The target is the thiamin/hydroxymethyl pyrimidine-binding YkoF putative domain-containing protein from Candidatus Hakubella thermalkaliphila.

Target sequence: MMMAQVSLYPLAQEDLNPAIEEVWKTFKERGLQYRITPMSTCVWAEEDGRVFSALEEAFARARAHGSAVMVMTVTSGGKVKALLEYL

Starting nanobody binder, numbered sequentially: QVQLQESGGGLVQPGGSLRLSCAASGRTENVEEHSWFRQAPGKEREFVATATIRGSVKFYADSVQGRFTVSRDNAKNTVYLQMNSLKPEDTAVYYCAIEETQDGGQTEYYWGQGTQVTVSS

Folding the sequences together gives this model.
Amino acid sequence: MMMAQVSLYPLAQEDLNPAIEEVWKTFKERGLQYRITPMSTCVWAEEDGRVFSALEEAFARARAHGSAVMVMTVTSGGKVKALLEYL
Amino acid sequence: QVQLQESGGGLVQPGGSLRLSCAASGRTENVEEHSWFRQAPGKEREFVATATIRGSVKFYADSVQGRFTVSRDNAKNTVYLQMNSLKPEDTAVYYCAIEETQDGGQTEYYWGQGTQVTVSS
Repeated sequence: MMMAQVSLYPLAQEDLNPAIEEVWKTFKERGLQYRITPMSTCVWAEEDGRVFSALEEAFARARAHGSAVMVMTVTSGGKVKALLEYL
Repeated sequence: QVQLQESGGGLVQPGGSLRLSCAASGRTENVEEHSWFRQAPGKEREFVATATIRGSVKFYADSVQGRFTVSRDNAKNTVYLQMNSLKPEDTAVYYCAIEETQDGGQTEYYWGQGTQVTVSS
């Protein structure tokens, strides 16, 4: 099991929401488990490849709206389930 | 247990409008979001729209962005999908879904029975 905390920062854009929404759309379309938090989005899956592949697509889709920074903090292993209880 | 009842489907001409409703009943305290999905004949089920409970976030599939609007009536535990500027490619069975978070971070989807939307001239 892997968990990522993801923040997308669109750059030099009038409305930031279209780029940020690409991240959520990507997770939803791929059937990933996620939770939107005040400053980020948590995403998790049993297979690490599902998380990384989704982040790659999310960033590509977000960049179609303009330049962006994506920051990811990732963790794995048995403690992920305990961390998810805080969400 | 959560129960979902969709309504509002039907036959409409291209360019027309429909409003779908999905009433949730039973134990709803752990619901994190309401979503609409659809499945056209011979195709996989696809995401349409989501409305979160907390933060009032709404987002849409690219194919419906700007034409469909999702909204919630928290007092009635009901989510709506207003569908405008309908096209023949919007023809599908529309499903309401809710996502609950279980212990240990697992999520469970609960699905309605579906309501048919047909867009044809």

All structures and changes in binding described here are computed predictions, not measurements.

## Variant 1

Problem. The binder's Val57 (CDR2) rests against target Trp24 and Ile36, and Thr101 (CDR3) hydrogen-bonds to target Arg35. What does p.Val57Ile + p.Thr101Arg do?

Solution. Predicted binding is improved, and both replacements are kept. Ile57 has the same partners and may fill the hydrophobic patch better. Binder Glu33 now also lies against target Tyr34, while Arg101 brings a like charge near target Arg35.

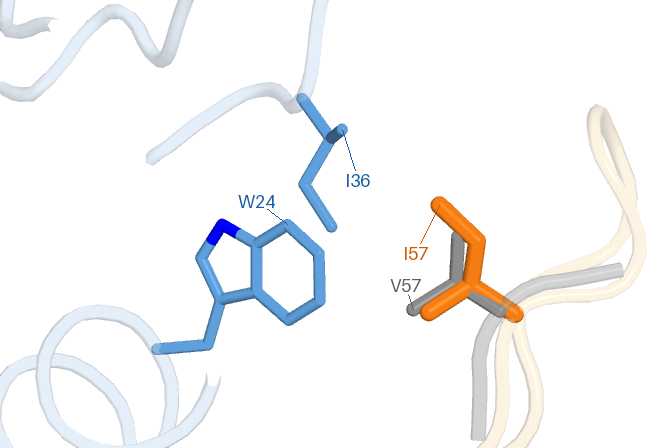
p.Val57Ile beside target Trp24 and Ile36, with the old side chain gray, the new one orange and target residues blue. In every panel, a dashed line is a polar contact in that particular model; the discussion ignores those that don't recur across predictions.

## Variant 2

Problem. Phe59 (CDR2) lies against target Glu21, Trp24, Lys25 and Lys28; Gln106 (CDR3) grazes target Met1, Gln33, Trp44 and Leu84. How does p.Phe59Gly + p.Gln106Phe fare?

Solution. Predicted affinity is far lower, with no reliable placement of the binder. Removing the ring probably leaves a cavity against the target helix.

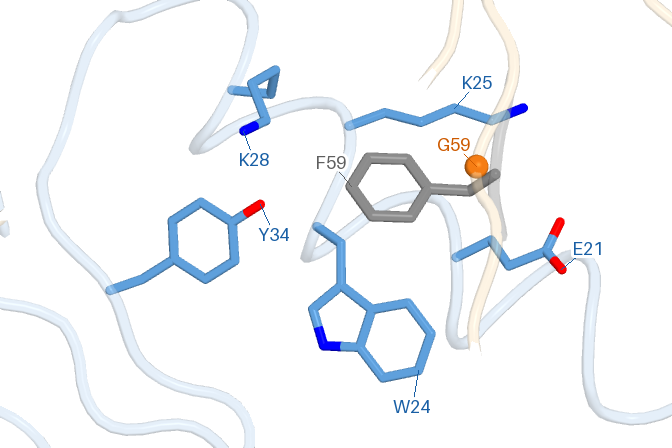
p.Phe59Gly on the earlier pose, with target Trp24, Lys25 and Lys28.

## Variant 3

Problem. Glu32 (CDR1) leans on target Arg35, and Gly104 (CDR3) skims target Lys81, Leu84 and Glu85. What follows from p.Glu32Gln + p.Gly104Leu?

Solution. Predicted binding is reduced. Gln32 only brushes target Arg35, and Leu104 gains no firm contact, so its bulk may burden the loop for no return.

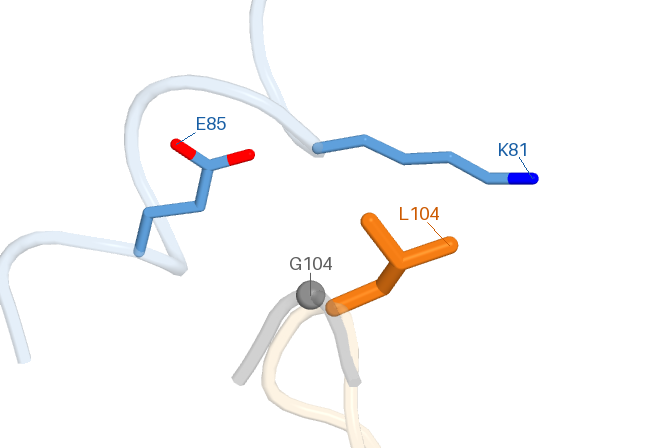
p.Gly104Leu near target Lys81 and Glu85.

## Variant 4

Problem. Ser35 (CDR1) hydrogen-bonds to target Lys28, and Lys58 (CDR2) just reaches target Glu21. What is the effect of p.Ser35Glu + p.Lys58Arg?

Solution. The predicted effect is strongly negative, and the pose is uncertain. Glutamate complements lysine in charge but may be too long for this site.

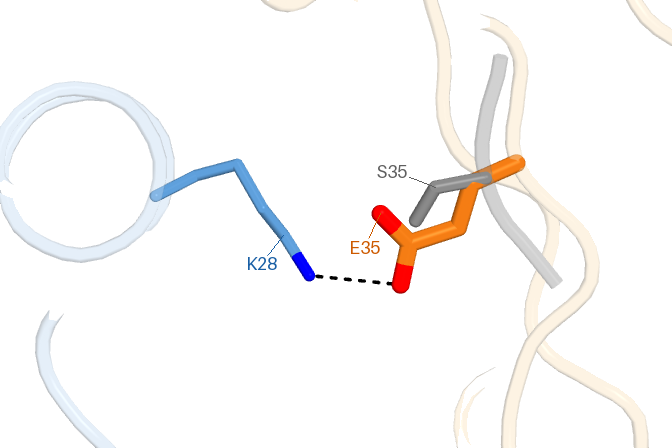
p.Ser35Glu beside target Lys28.

## Variant 5

Problem. Thr50 (CDR2) presses against target Lys28, and the backbone of Gly105 (CDR3) hydrogen-bonds to target Arg35. How does p.Thr50Ser + p.Gly105Glu compare?

Solution. It is much less likely to bind, by the model, which finds no dependable pose. Serine lacks threonine's methyl group, and the loop may need glycine's flexibility.

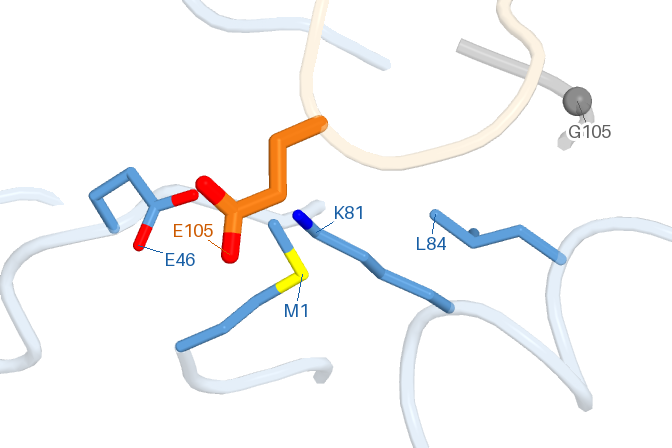
p.Gly105Glu on the earlier pose, with target Met1, Glu46, Lys81 and Leu84.

## Variant 6

Problem. Ser35 bonds to target Lys28, and Lys58 grazes target Glu21. What does p.Ser35Ala + p.Lys58Asn do?

Solution. Predicted affinity is lower. Asn58 keeps the slight contact, but Ala35 has no steady partner and binder Glu33 stops leaning on target Tyr34. The missing hydroxyl is a likely cause.

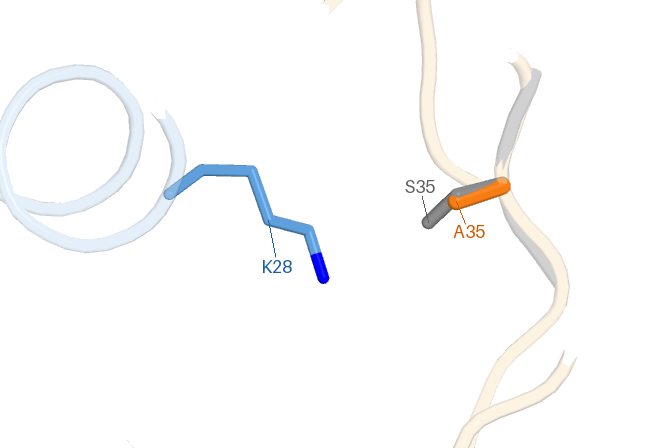
p.Ser35Ala beside target Lys28.

## Variant 7

Problem. Ser35 bonds to target Lys28, while Arg101 sits near the like charge of target Arg35. How does p.Ser35Lys + p.Arg101Ile fare?

Solution. Predicted binding is sharply reduced, with no trustworthy pose. Lys35 would probably crowd and repel target Lys28, outweighing any relief of repulsion at 101.

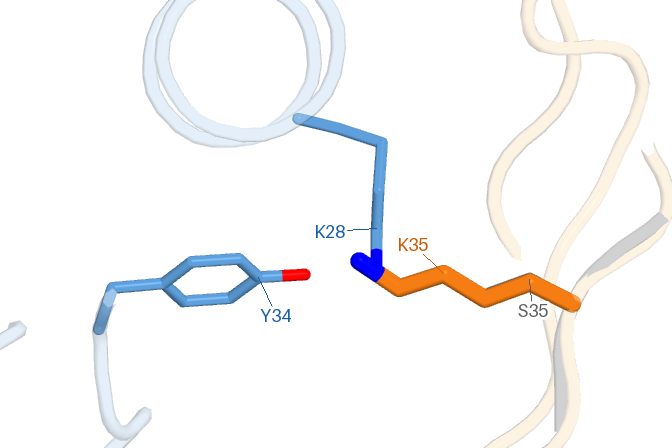
p.Ser35Lys on the earlier pose, with target Lys28 and Tyr34.

## Variant 8

Problem. Glu32 leans on target Arg35, and Gly55 (CDR2) has no steady partner. What follows from p.Glu32Val + p.Gly55Tyr?

Solution. Predicted affinity is higher, making this the best design so far. Val32 only brushes target Arg35, but Tyr55 covers target Ile36, Thr37 and Pro38, and this newly buried surface plausibly helps. Binder Arg101 also gains hydrogen bonds to the backbone of target Leu84 and Glu85, and Gln106 settles against that leucine.

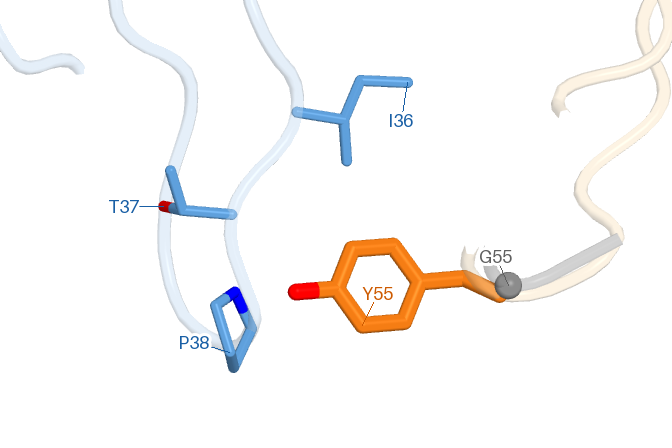
p.Gly55Tyr with target Ile36, Thr37 and Pro38.

## Variant 9

Problem. Glu99 (CDR3) forms a salt bridge with target Lys28, and Gly104 skims target Lys81, Leu84 and Glu85. What is the effect of p.Glu99Val + p.Gly104Phe?

Solution. The variant is far inferior by the score and cannot be placed reliably. Valine cannot balance the lysine's charge, and a ring at 104 may strain the loop.

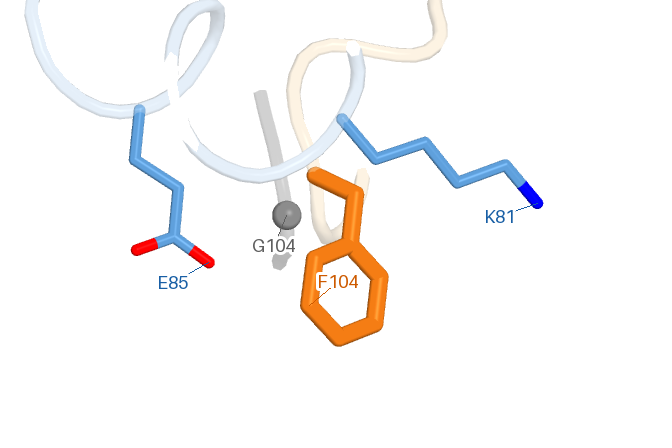
p.Gly104Phe near target Lys81 and Glu85.

## Variant 10

Problem. Ile57 meets target Trp24 and Ile36, and Gln106 rests on target Leu84. How does p.Ile57Leu + p.Gln106Asp compare?

Solution. Predicted binding is essentially unchanged, and neither replacement is kept. Leu57 preserves the hydrophobic contacts. Asp106 instead lies against target Gln33 and hydrogen-bonds to target Trp44, apparently an even trade.

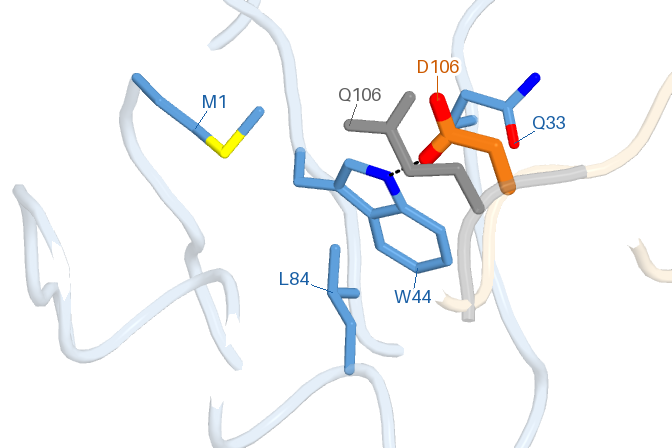
p.Gln106Asp among target Met1, Gln33, Trp44 and Leu84.

## Variant 11

Problem. Thr50 and Phe59 both contact target Lys28. In CDR3, Tyr109 hydrogen-bonds to that lysine, and Thr107's backbone to target Gln33. What does p.Thr50Gln + p.Phe59Tyr + p.Thr107Val + p.Tyr109Phe do?

Solution. Predicted affinity falls steeply, and the pose is unresolved. Larger neighbors and a lost hydroxyl may together disrupt the site around target Lys28.

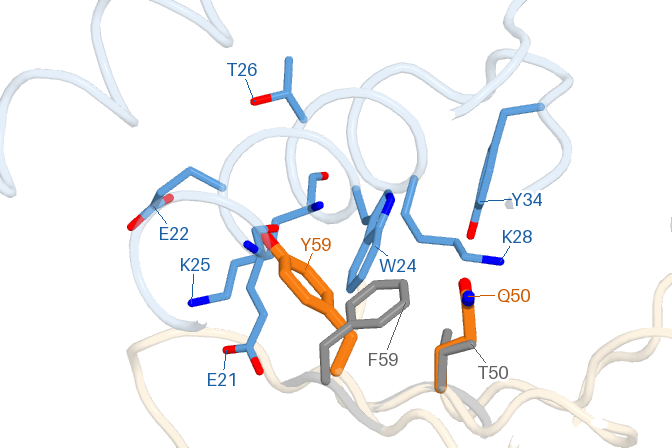
p.Phe59Tyr + p.Thr50Gln on the earlier pose, with target Trp24, Lys25, Lys28 and Tyr34.

## Variant 12

Problem. Phe59 covers target Glu21, Trp24, Lys25 and Lys28, and Gln106 rests on target Leu84. How does p.Phe59Arg + p.Gln106Tyr fare?

Solution. By the model, it is far less likely to bind and has no settled pose. Arginine puts positive charge beside the target's lysines, probably a poor exchange for a nonpolar ring.

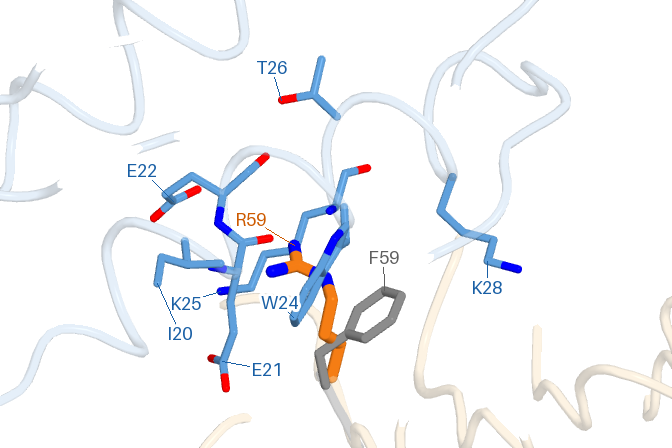
p.Phe59Arg on the earlier pose, with target Glu21, Trp24, Lys25 and Lys28.

## Variant 13

Problem. Val32 grazes target Arg35, Gly104 and Gly105 skim the surface around target Leu84, and Thr107's backbone bonds to target Gln33. What follows from p.Val32Tyr + p.Gly104Trp + p.Gly105Trp + p.Thr107Met?

Solution. Predicted binding is greatly reduced. Tyr32 lies against target Arg35, Met107 keeps the backbone bond, and the tryptophans spread over target Met1, Lys81, Ala82, Leu84 and Glu85. However, binder Arg101 loses its bonds to the target backbone and Gln106 leaves target Leu84, suggesting that bulk displaces more useful contacts.

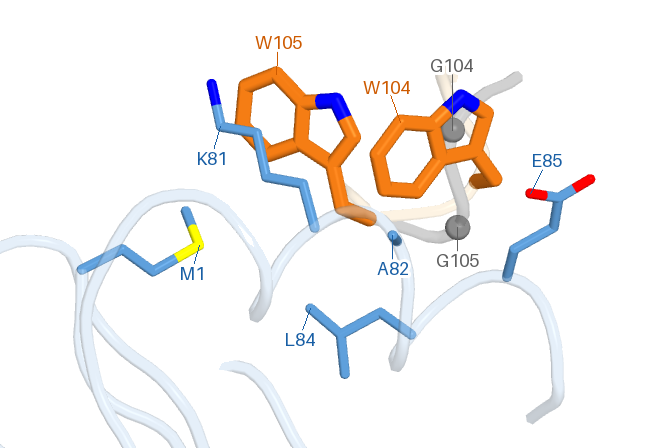
p.Gly105Trp + p.Gly104Trp with target Met1, Lys81, Ala82, Leu84 and Glu85.

## Variant 14

Problem. Phe59 covers the target helix around Trp24, and Gly105 brushes target Arg35, Trp44 and Leu84. What is the effect of p.Phe59Tyr + p.Gly105Val?

Solution. The predicted effect is strongly negative. Tyr59 keeps the ring's contacts and hydrogen-bonds to target Tyr34, while Val105 meets target Lys81. Binder Glu33 loses its hold on target Tyr34, perhaps displaced by the new hydroxyl, and framework Phe47 leaves target Glu29.

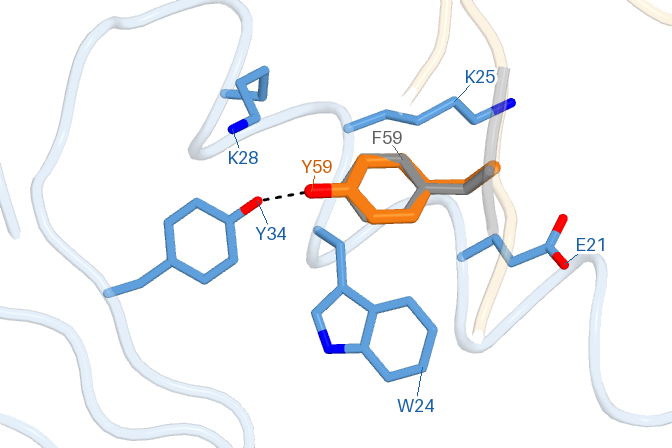
p.Phe59Tyr with target Trp24, Lys25, Lys28 and Tyr34.

## Variant 15

Problem. Ile57 meets target Trp24 and Ile36, and Thr107's backbone bonds to target Gln33. How does p.Ile57Val + p.Thr107Gly compare?

Solution. It is inferior by the score. Both positions keep their partners, but binder Glu33, Phe47 and Arg101 each lose some contact. Smaller side chains may loosen the fit.

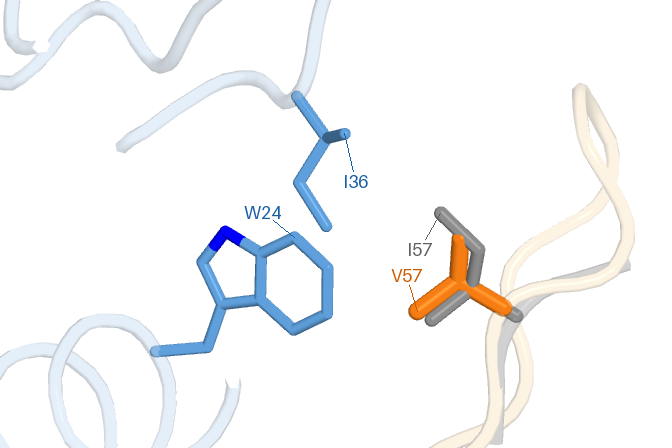
p.Ile57Val beside target Trp24 and Ile36.

## Variant 16

Problem. Glu33 (CDR1) and Glu99 form salt bridges with target Lys28, and Glu33 also bonds to target Tyr34. What does p.Glu33Trp + p.Glu99Ala do?

Solution. Predicted affinity is much lower, with no credible pose. The likely reason is that the lysine loses its acidic partners.

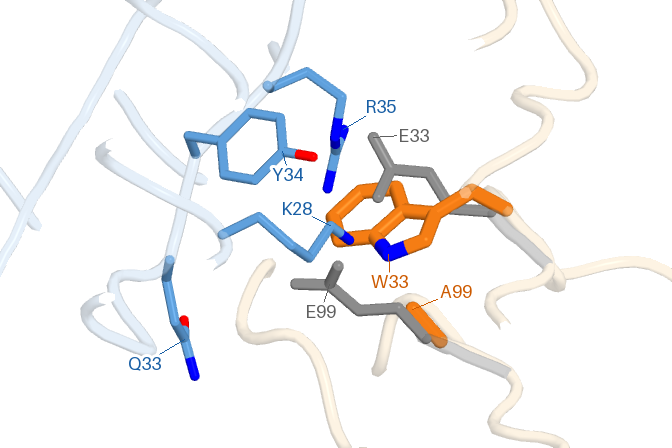
p.Glu33Trp + p.Glu99Ala on the earlier pose, with target Lys28, Tyr34 and Arg35.

## Variant 17

Problem. Thr52 (CDR2) grazes target Ile36; Gly104 and Gly105 brush target Leu84, and Gln106 rests on it. How does p.Thr52Arg + p.Gly104Leu + p.Gly105Ala + p.Gln106Ala fare?

Solution. Predicted binding drops heavily, and the placement is uncertain. Losing the glycines may stiffen CDR3, and Arg52 may crowd a hydrophobic patch.

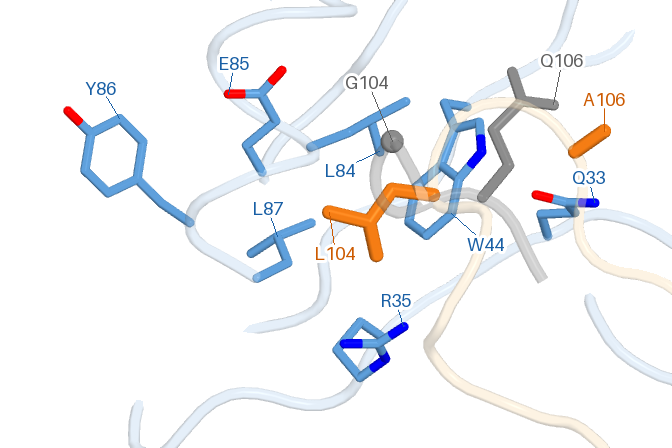
p.Gly104Leu + p.Gln106Ala on the earlier pose, with target Trp44, Leu84 and Glu85.

## Variant 18

Problem. Val31 and His34 (CDR1) have no steady partners, Lys58 grazes target Glu21, and Gly104 skims the surface around target Leu84. What follows from p.Val31Ala + p.His34Arg + p.Lys58Ser + p.Gly104Ser?

Solution. It is more likely to bind, by the model, and all these replacements are kept. None makes a firm contact, so the benefit may come from reshaped loops. Binder Arg101 now lies against target Arg35, Gly105's backbone bonds to that arginine, and Gln106 trades target Leu84 for a hydrogen bond to target Trp44. Ile57 leaves target Ile36, and Tyr109 loses its bond to target Lys28.

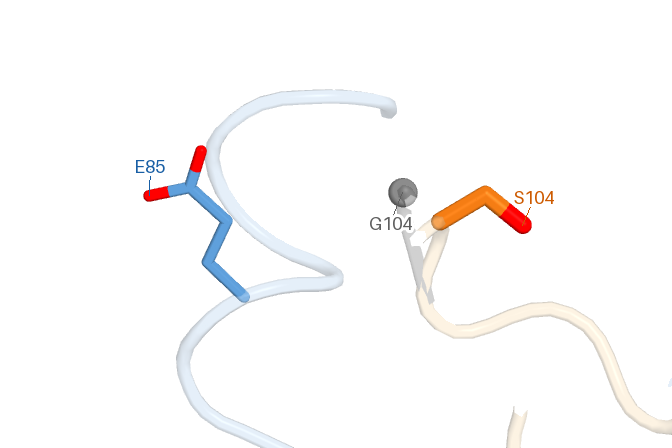
p.Gly104Ser near target Glu85.

## Variant 19

Problem. Ile53 (CDR2) has no steady partner, and Tyr109 grazes target Lys28. Arg101 bonds to the backbone of target Leu84 and Leu87, and Thr107 to target Gln33 and Arg35. What is the effect of p.Ile53Val + p.Arg101Lys + p.Thr107Ser + p.Tyr109Glu?

Solution. Predicted affinity is lower. Ser107 keeps its bonds, Val53 and Glu109 have no steady partners, and binder Ser35 and Phe37 regain target Lys28. Lys101 holds target Leu87 but misses Leu84, perhaps because an amine bridges backbone groups less well than arginine's forked tip. Gln106 also stops leaning on target Trp44.

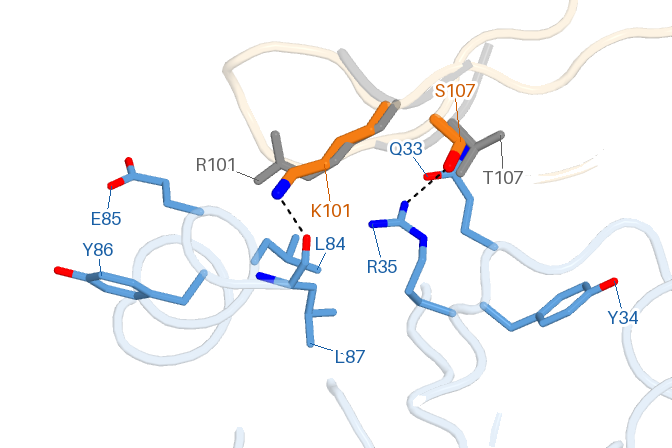
p.Arg101Lys + p.Thr107Ser with target Gln33, Arg35, Leu84 and Leu87.

## What the predictions favor

Variant 18 is the best design overall, with a confidently modelled interface and far better predicted binding than the start. It carries the replacements of variants 1, 8 and 18.

Final sequence: QVQLQESGGGLVQPGGSLRLSCAASGRTENAVERSWFRQAPGKEREFVATATIRYSISFYADSVQGRFTVSRDNAKNTVYLQMNSLKPEDTAVYYCAIEERQDSGQTEYYWGQGTQVTVSS

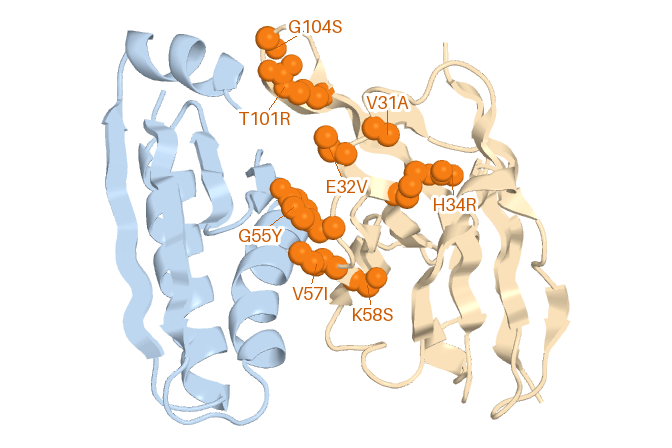
The final complex, with the target pale blue, the binder pale orange and side chains that differ from the start as orange spheres.

Every variant combines replacements, so individual preferences are inferences. Around target Lys28, the predictions favor acidic binder residues at 33 and 99, threonine at 50, serine at 35 and phenylalanine at 59. The framework adds Phe47 against that lysine, and Asp62 in salt bridges with target Lys25 and Arg61.

Hydrophobic surface calls for isoleucine or leucine at binder position 57, against target Trp24, and tyrosine at 55, over target Ile36, Thr37 and Pro38. In CDR3, the predictions favor arginine at 101 to reach the backbone of target Leu84 and Leu87, a small residue at 104, glycine at 105, a polar side chain at 106 for target Trp44, and threonine at 107 for target Gln33 and Arg35.

They disfavor removing the acids or adding bulk or positive charge around target Lys28, altering binder Phe59 even by a hydroxyl, and placing large hydrophobic side chains at binder positions 104 to 106.